# Fitting a nanobody to a bacterial PaaB protein

The target, a bacterial protein of the phenylacetic acid degradation PaaB family, poses a problem of mixed chemistry. Its site includes a helix that displays aromatic and aliphatic side chains among charged ones, bordered by polar loops and short stretches of strand. A binder must cover the nonpolar surface while finding partners for the polar groups it takes out of water. All structures and effects on binding described here are computed, not measured.

Target sequence: MATGQLYEVFARRTRDEALGHVGTVNATSIDFARVYARTTYDEENWIEMVVVKRVAMVPVIELEPLVEFKEAD

Starting nanobody (VHH): QVQLVESGGGLVQAGGSLRLSCAASGRTSSIKPVGWFRQAPGKEREIVGAIFRSDGSTYYADSVRGRVTISRDYAQNTVYLQMNSLKPEDTAVYYCAAEEIVGYDSDGIEILKEYWGQGTQVTVSS

The predicted pose of the binder on its target:
Amino acid sequence: MATGQLYEVFARRTRDEALGHVGTVNATSIDFARVYARTTYDEENWIEMVVVKRVAMVPVIELEPLVEFKEAD
Amino acid sequence: QVQLVESGGGLVQAGGSLRLSCAASGRTSSIKPVGWFRQAPGKEREIVGAIFRSDGSTYYADSVRGRVTISRDYAQNTVYLQMNSLKPEDTAVYYCAAEEIVGYDSDGIEILKEYWGQGTQVTVSS
């Protein structure tokens, strides 16, 4: 049974711009991630759109936590 | 809990039409989309289109836009892929697939389960 993973969506409208972050989708597989990305962020005429698993993104500088809600380990 | 069964595949001449069916059984009320995918020999699997349960909206890949229609029959719990003006390039195994919301984690993110049919062969002769 596959569980959902977060995918970050990057896209651009023209060849002269870099891929920019347009949003996040949750899907069990790359196949559905591609479907959700195309349908959720469909108001622009994208010439390129890619998805990447959030877990494949390696931190270089980590964001400091502002608030911790978890009470037990 | 959800089973998907495709049917309707076969051999058809170029220019012809074919309707594929994806019958769903089991607990279908939590299904988000039903998508149609295809895979030709030696190629990666690609989306054909999808229909969303919430509002019935549809999505179609550019390669098939204008030639396919996805629809739903509520009484039969079935999603259809109507393909017209078929070309030899449409030859592939066609799959239906669905995602079900089965719960939510502690962060409120949907816990999803994915279901795939076994596939049905479509062959378009020139």

Residues are numbered sequentially along each chain, not by an antibody convention. Each mutant is built from, and compared with, the working design, meaning the best one so far.

## 1. L112F

The mutant carrying L112F ranks worse than the starting design. Leu112 in CDR3 lies against the target's Gly4, Asn26, Ala27 and Thr28. A rigid ring may fit poorly so close to the target's backbone, although the mutant's binding geometry is too uncertain to show this. Leucine stays.

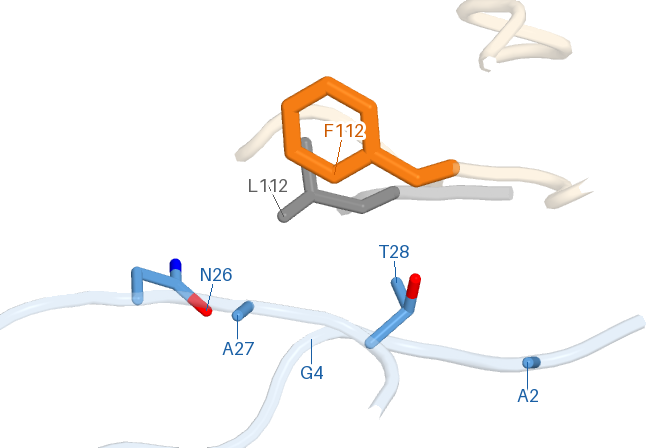
L112F beside the target's Gly4, Asn26, Ala27 and Thr28, with the old side chain gray, the new one orange and target residues blue. Only one of the repeated predictions is pictured each time, with dashes for its possible hydrogen bonds; only those that persist from model to model count as bonds in the text.

## 2. Y59N

Y59N leaves predicted binding about the same. In CDR2, Tyr59 hydrogen-bonds to the target's Arg38 and touches both Arg38 and Thr39. The asparagine mutant cannot be placed reliably, so contacts do not explain the tie, and tyrosine is retained.

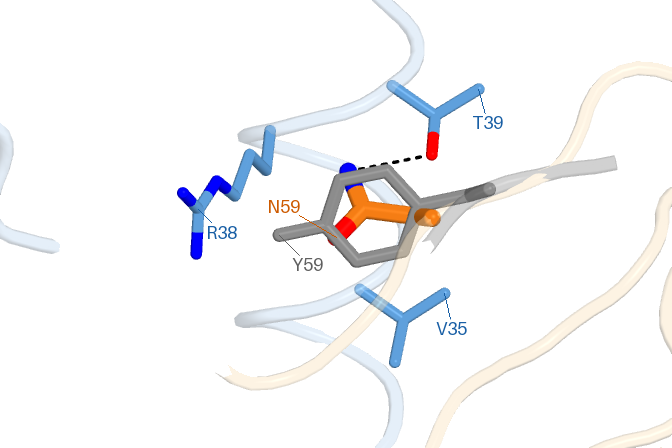
Y59N near the target's Val35, Arg38 and Thr39.

## 3. S30G + R53G + I109E + K113Y

With S30G + R53G + I109E + K113Y, the ranking hardly moves. Binder positions 30 (CDR1) and 53 (CDR2) have no stable contact before or after. In CDR3, Glu109 gives up the isoleucine's contact with target Leu6, while Tyr113 meets target Met1 as the lysine did. Individual effects could be small or could cancel, and none of the four is kept.

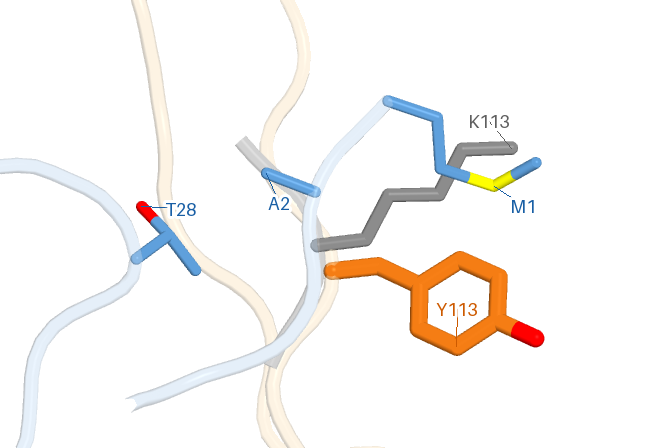
K113Y with the target's Met1, Ala2 and Thr28.

## 4. S57K

S57K is predicted to improve binding. Ser57 in CDR2 has no lasting contact, whereas the longer lysine lies along target Thr39, hydrogen-bonds to its backbone and forms a salt bridge with target Asp42. Reach and complementary charge probably account for the gain.

The interface also shifts. The binder's Lys32 now meets target Tyr36, its Ala50 meets Val35, and its Ile47 moves from Val35 to Asp31. Binder Arg45 loses its salt bridge to Asp31, and Tyr59 leaves Thr39. This mutant becomes the working design.

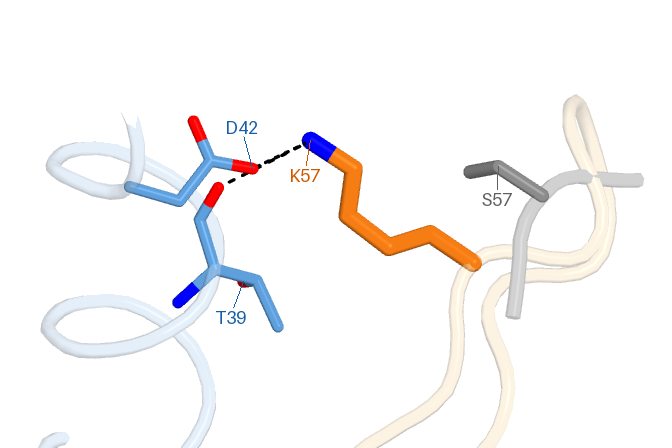
S57K with the target's Thr39 and Asp42.

## 5. E99D

Shortening a CDR3 acid by E99D is predicted to impair binding. Glu99 hydrogen-bonds to the target's Tyr36 and to both side chain and backbone of Thr28, while resting against these residues and Phe32. Aspartate keeps the side-chain hydrogen bonds but loses the backbone bond and the packing with Tyr36. Since charge is unchanged, length appears to matter, and glutamate remains.

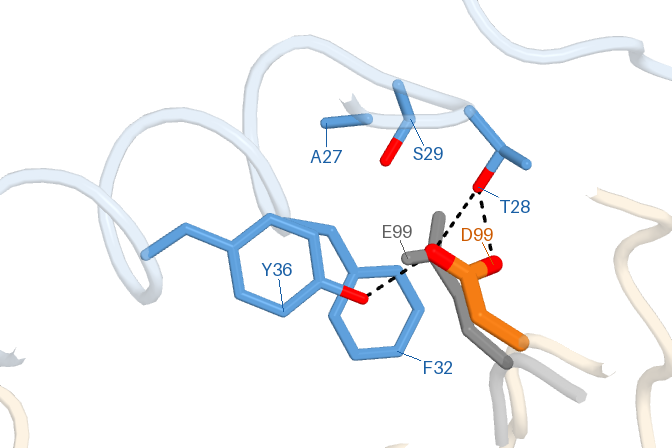
E99D among the target's Thr28, Phe32 and Tyr36.

## 6. Y59Q

Y59Q ranks worse and is discarded. In the working design, Tyr59 covers target Val35 and Arg38, but glutamine touches only Arg38, and binder Lys57 loses its backbone hydrogen bond to Thr39. Binder Asp62 gains a salt bridge to Arg38, though binder Arg65 also brings a like charge near it. Lost nonpolar cover may contribute, but the earlier tie with asparagine suggests that any such cost depends on the surrounding design.

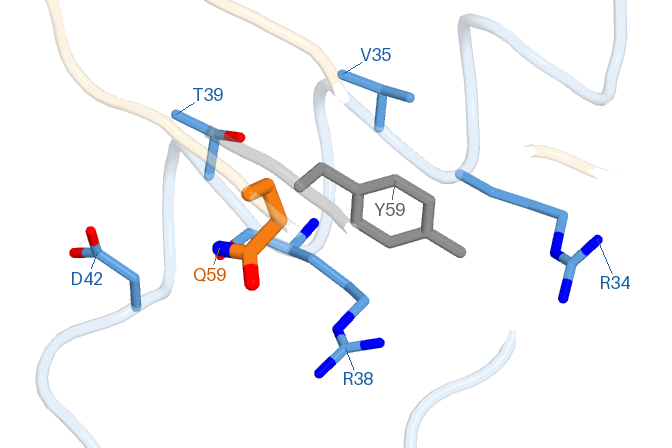
Y59Q beside the target's Val35, Arg38 and Thr39.

## 7. P33D

Predicted binding suffers with P33D. Pro33 in CDR1 sits against the target's aromatic pair, Phe32 and Tyr36. No dependable geometry emerges for the mutant, but burying a carboxylate against these rings would plausibly cost favorable contacts with water. Proline is retained.

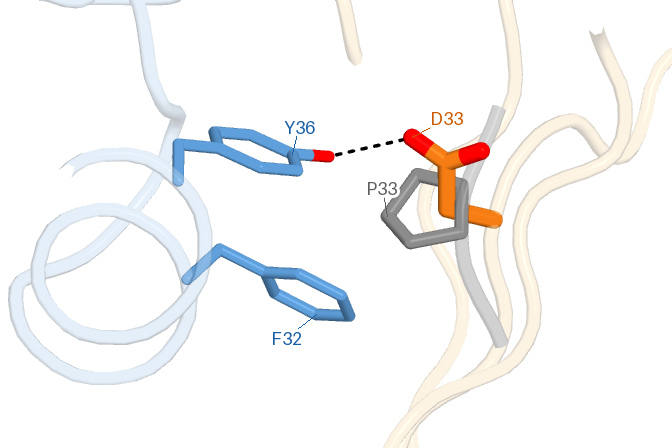
P33D next to the target's Phe32 and Tyr36.

## 8. P33G

P33G also ranks below the working design and is dropped. Glycine only grazes target Phe32 and no longer reaches Tyr36. Binder Ile47 loses contact with target Asp31, while binder Lys32 gains a hydrogen bond to the backbone of Asn26. Taken with the aspartate result, this suggests that position 33 needs nonpolar bulk.

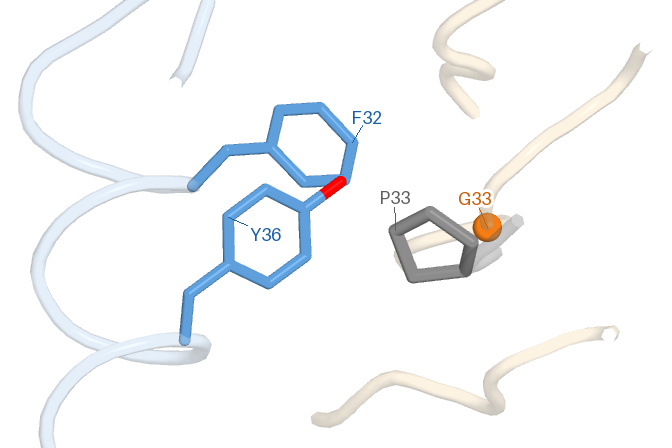
P33G with the target's Phe32 and Tyr36.

## 9. F52H

The replacement F52H is predicted to impair binding. Phe52 in CDR2 spans target Val35, Tyr36 and Thr39, and histidine holds none of them consistently. Binder Pro33, Lys57 and Glu114 each lose an interaction too, although Lys32 and Glu110 gain hydrogen bonds to target Asn26. A polar ring seems a poor match for this largely nonpolar patch, so phenylalanine stays.

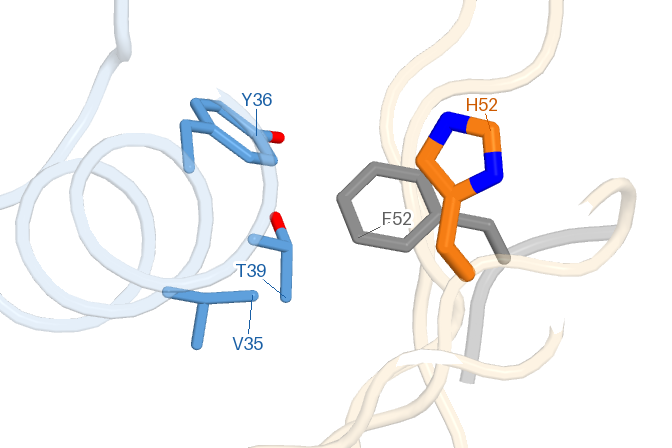
F52H facing the target's Val35, Tyr36 and Thr39.

## 10. Y59F + E110M + L112R + K113P

The combination Y59F + E110M + L112R + K113P ranks far worse. Besides removing the hydroxyl of Tyr59, it alters three CDR3 residues that touch the target: Glu110, whose backbone bonds to Asn26; Leu112, beside Gly4 and residues 26 to 28; and Lys113, against Met1. Arginine could crowd the leucine's site and proline could distort the loop. Without a trustworthy structure no single cause can be assigned, and the set is rejected.

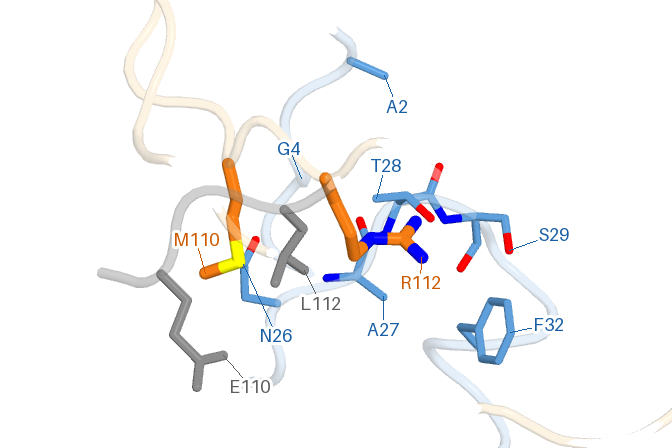
L112R and E110M laid onto the earlier design's pose, near the target's Gly4, Asn26, Ala27 and Thr28.

## 11. E114W

A large loss in predicted binding follows E114W. Glu114 in CDR3 hydrogen-bonds to target Thr28 and lies against Thr28 and Phe32. Tryptophan removes the carboxylate and adds considerable bulk. Either change could be responsible, since the mutant's placement is unresolved. Glutamate is kept.

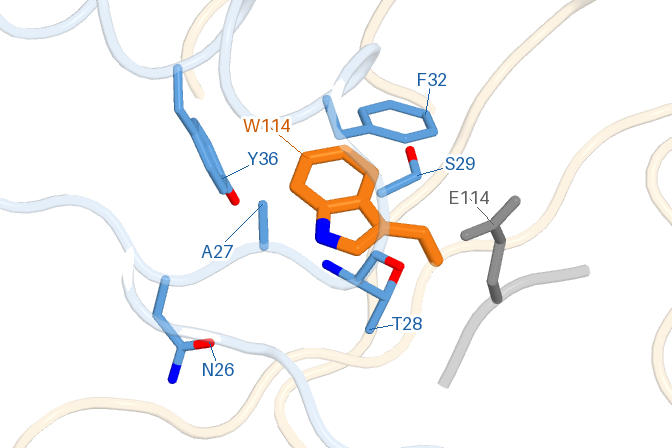
E114W near the target's Thr28, Ser29 and Phe32.

## 12. I109E

On its own, I109E ranks worse and is set aside. Ile109 in CDR3 touches target Leu6 and Asn26, whereas glutamate keeps neither contact, and binder Lys113 parts from Met1. Nonpolar contact with Leu6 probably helps. The same replacement appeared in mutant 3 without a net penalty, so its companions or the earlier background may have masked the cost.

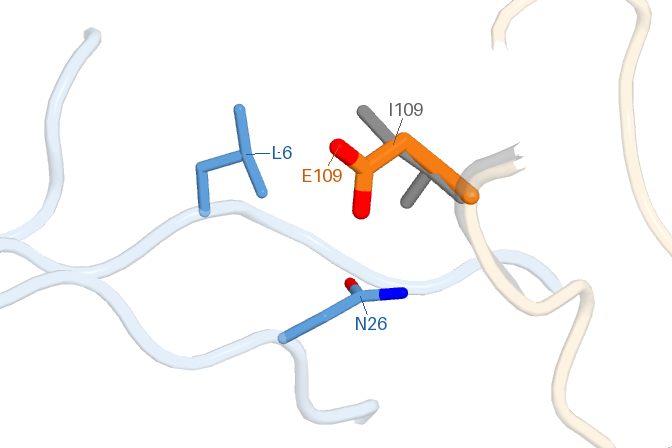
I109E beside the target's Leu6 and Asn26.

## 13. G35Y

G35Y is predicted to impair binding severely. The binder's Gly35, in CDR1, makes only glancing contact with target Phe32. The mutant yields no reliable arrangement, but a likely reading is that glycine leaves room for the target's ring and tyrosine takes that room away. Glycine remains.

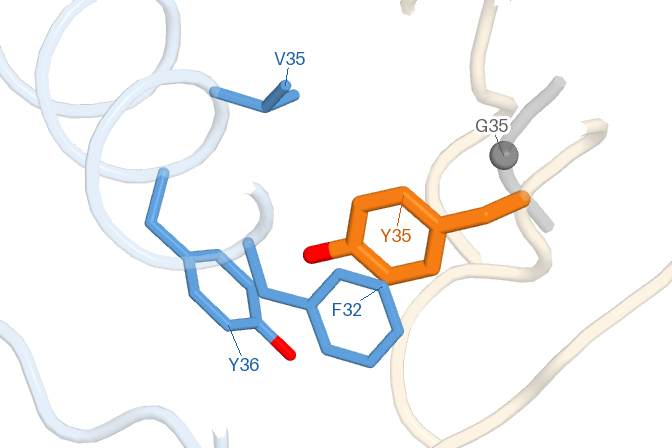
G35Y with the target's Phe32, Val35 and Tyr36.

## 14. K32S + P33L + Y59F + V102K

Together, K32S + P33L + Y59F + V102K rank better. In CDR1, Leu33 keeps proline's contacts with target Phe32 and Tyr36 and adds Val35, while Ser32 only brushes the Tyr36 that lysine lay against. Phe59 preserves tyrosine's contacts with Val35 and Arg38, and CDR3 position 102 has no stable contact either way. Binder Glu110 gains a further hydrogen bond to target Asn26.

Broader nonpolar cover from Leu33 would agree with the aspartate and glycine results, but no mutant isolates its contribution. All four replacements enter the working design.

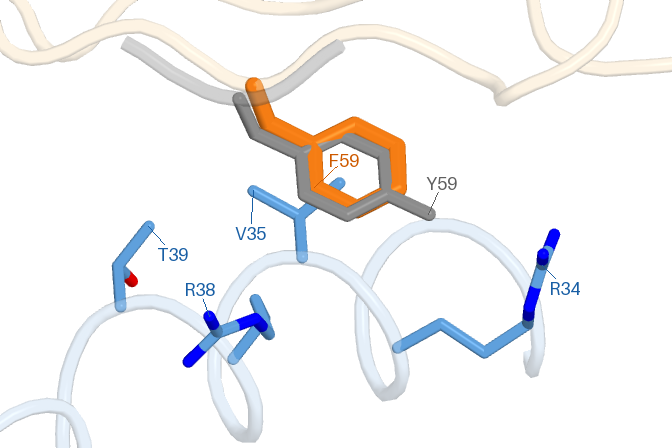
Y59F beside the target's Arg34, Val35, Arg38 and Thr39.

## 15. F52I

F52I is predicted to improve binding and is carried forward. Isoleucine keeps contact with target Tyr36 and Thr39 but gives up Val35. Nearby, binder Ser32 now hydrogen-bonds to Tyr36, and Phe59 extends to target Arg34. Considered with histidine, this suggests that position 52 needs nonpolar character more than a ring, and that a smaller side chain lets its neighbors settle closer.

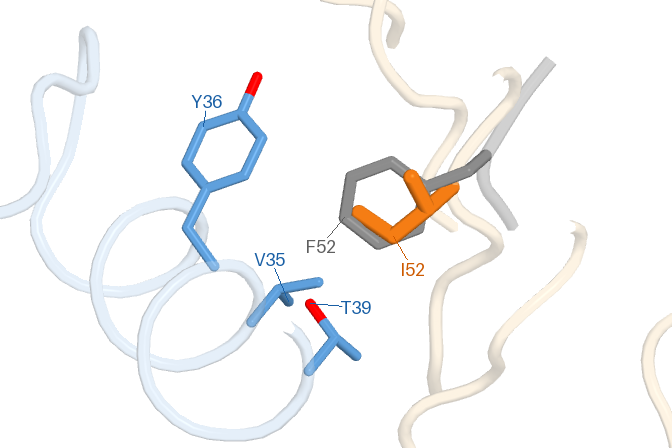
F52I facing the target's Val35, Tyr36 and Thr39.

## 16. F59M

With F59M, the mutant ranks worse. Methionine touches the same target residues as phenylalanine, namely Arg34, Val35 and Arg38, so the contacts alone offer no explanation. In this setting a flat, rigid ring may lie against the arginines better than a flexible chain does. Phe59 stays.

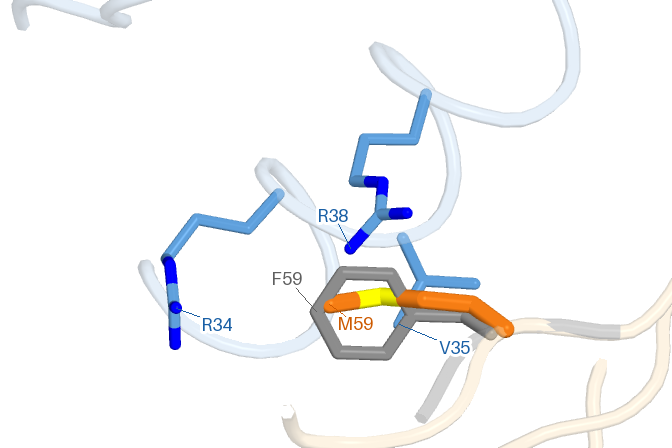
F59M against the target's Arg34, Val35 and Arg38.

## 17. L33E + A50V + T58V + E99K

L33E + A50V + T58V + E99K ranks far below the working design and is abandoned. It puts charge where Leu33 covers target Phe32, Val35 and Tyr36, and reverses the charge of Glu99, the partner of Thr28 and Tyr36. In CDR2 it enlarges Ala50, beside Val35, and alters Thr58, which only skims Thr39. Earlier mutants make positions 33 and 99 the leading suspects, but the structure is uncertain and the effects cannot be separated.

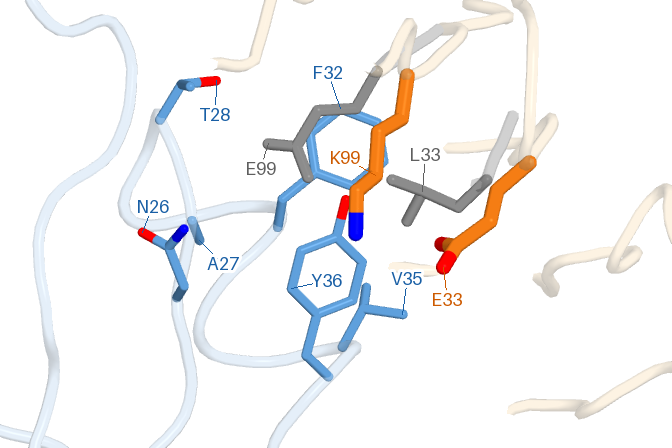
E99K and L33E near the target's Thr28, Phe32, Val35 and Tyr36.

## 18. A50V + K57Y + T58L + F59D

Predicted binding falls sharply with A50V + K57Y + T58L + F59D. These CDR2 replacements remove the lysine that pairs with target Asp42 and the ring that covers Arg34, Val35 and Arg38, while adding bulk near Val35 and Thr39. Aspartate might seem a natural partner for the arginines, but no credible geometry supports such a pairing here. Blame cannot be divided among the four, and none is kept.

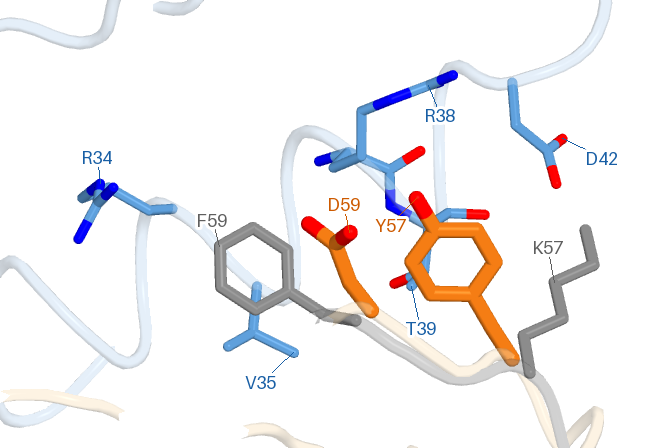
F59D and K57Y laid onto the earlier design's pose, with the target's Arg34, Val35, Arg38, Thr39 and Asp42.

## 19. K57N + F59I + E99V + E110N

The mutant K57N + F59I + E99V + E110N ranks far worse and is not adopted. Asparagine cannot reproduce Lys57's salt bridge to target Asp42, isoleucine lacks Phe59's flat face, and valine cannot make Glu99's hydrogen bonds to Thr28 and Tyr36. Glu110's bonding to target Asn26 may change as well. The complex is poorly defined, so these remain possible causes only.

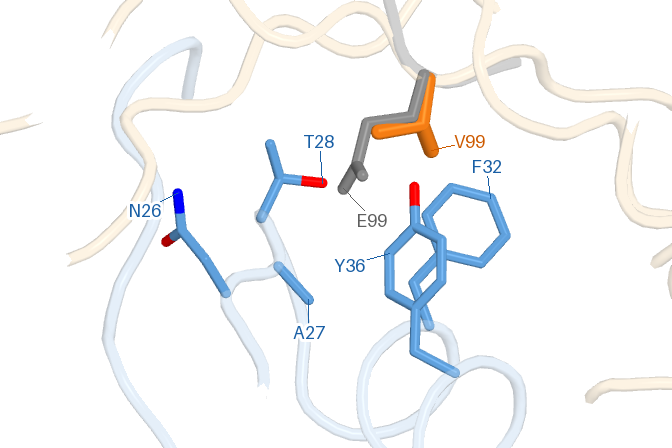
E99V laid onto the earlier design's pose, near the target's Thr28, Phe32 and Tyr36.

## The resulting design

The best design is mutant 15, which carries K32S + P33L + F52I + S57K + Y59F + V102K. It ranks far better than the start, and its interface is predicted with confidence.

Final sequence: QVQLVESGGGLVQAGGSLRLSCAASGRTSSISLVGWFRQAPGKEREIVGAIIRSDGKTFYADSVRGRVTISRDYAQNTVYLQMNSLKPEDTAVYYCAAEEIKGYDSDGIEILKEYWGQGTQVTVSS

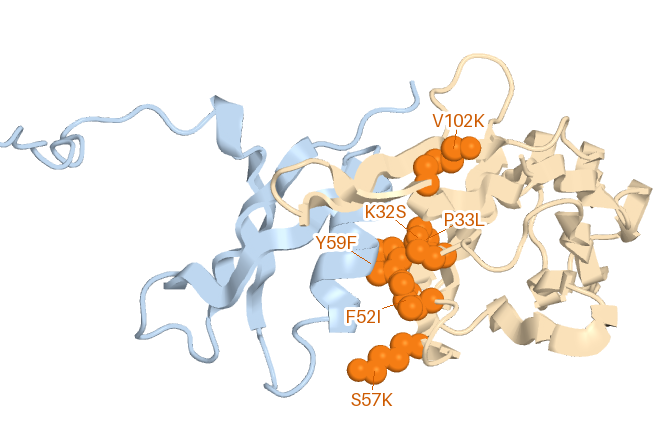
The whole final complex, with the target pale blue, the binder pale orange and side chains that differ from the start as orange spheres.

## What this target wants

Along the target helix, the predictions favor fitted nonpolar side chains: leucine at binder position 33 over Phe32, Val35 and Tyr36, isoleucine at 52 against Tyr36 and Thr39, and an aromatic ring at 59 across Arg34, Val35 and Arg38. Binder Ile109 and Leu112 extend this cover to the target's Leu6, Gly4 and residues 26 to 28.

The favored polar groups are those that reach specific partners. Binder Lys57 pairs with target Asp42 and the Thr39 backbone, full-length Glu99 links Thr28 to Tyr36, and Glu114 also bonds to Thr28. Binder Ser32 and Glu110 add hydrogen bonds to Tyr36 and Asn26, though neither is tested alone.

The predictions disfavor acids at binder positions 33 and 109, glycine at 33, a polar ring at 52, a shorter acid at 99, and large aromatic side chains at 35, 112 and 114.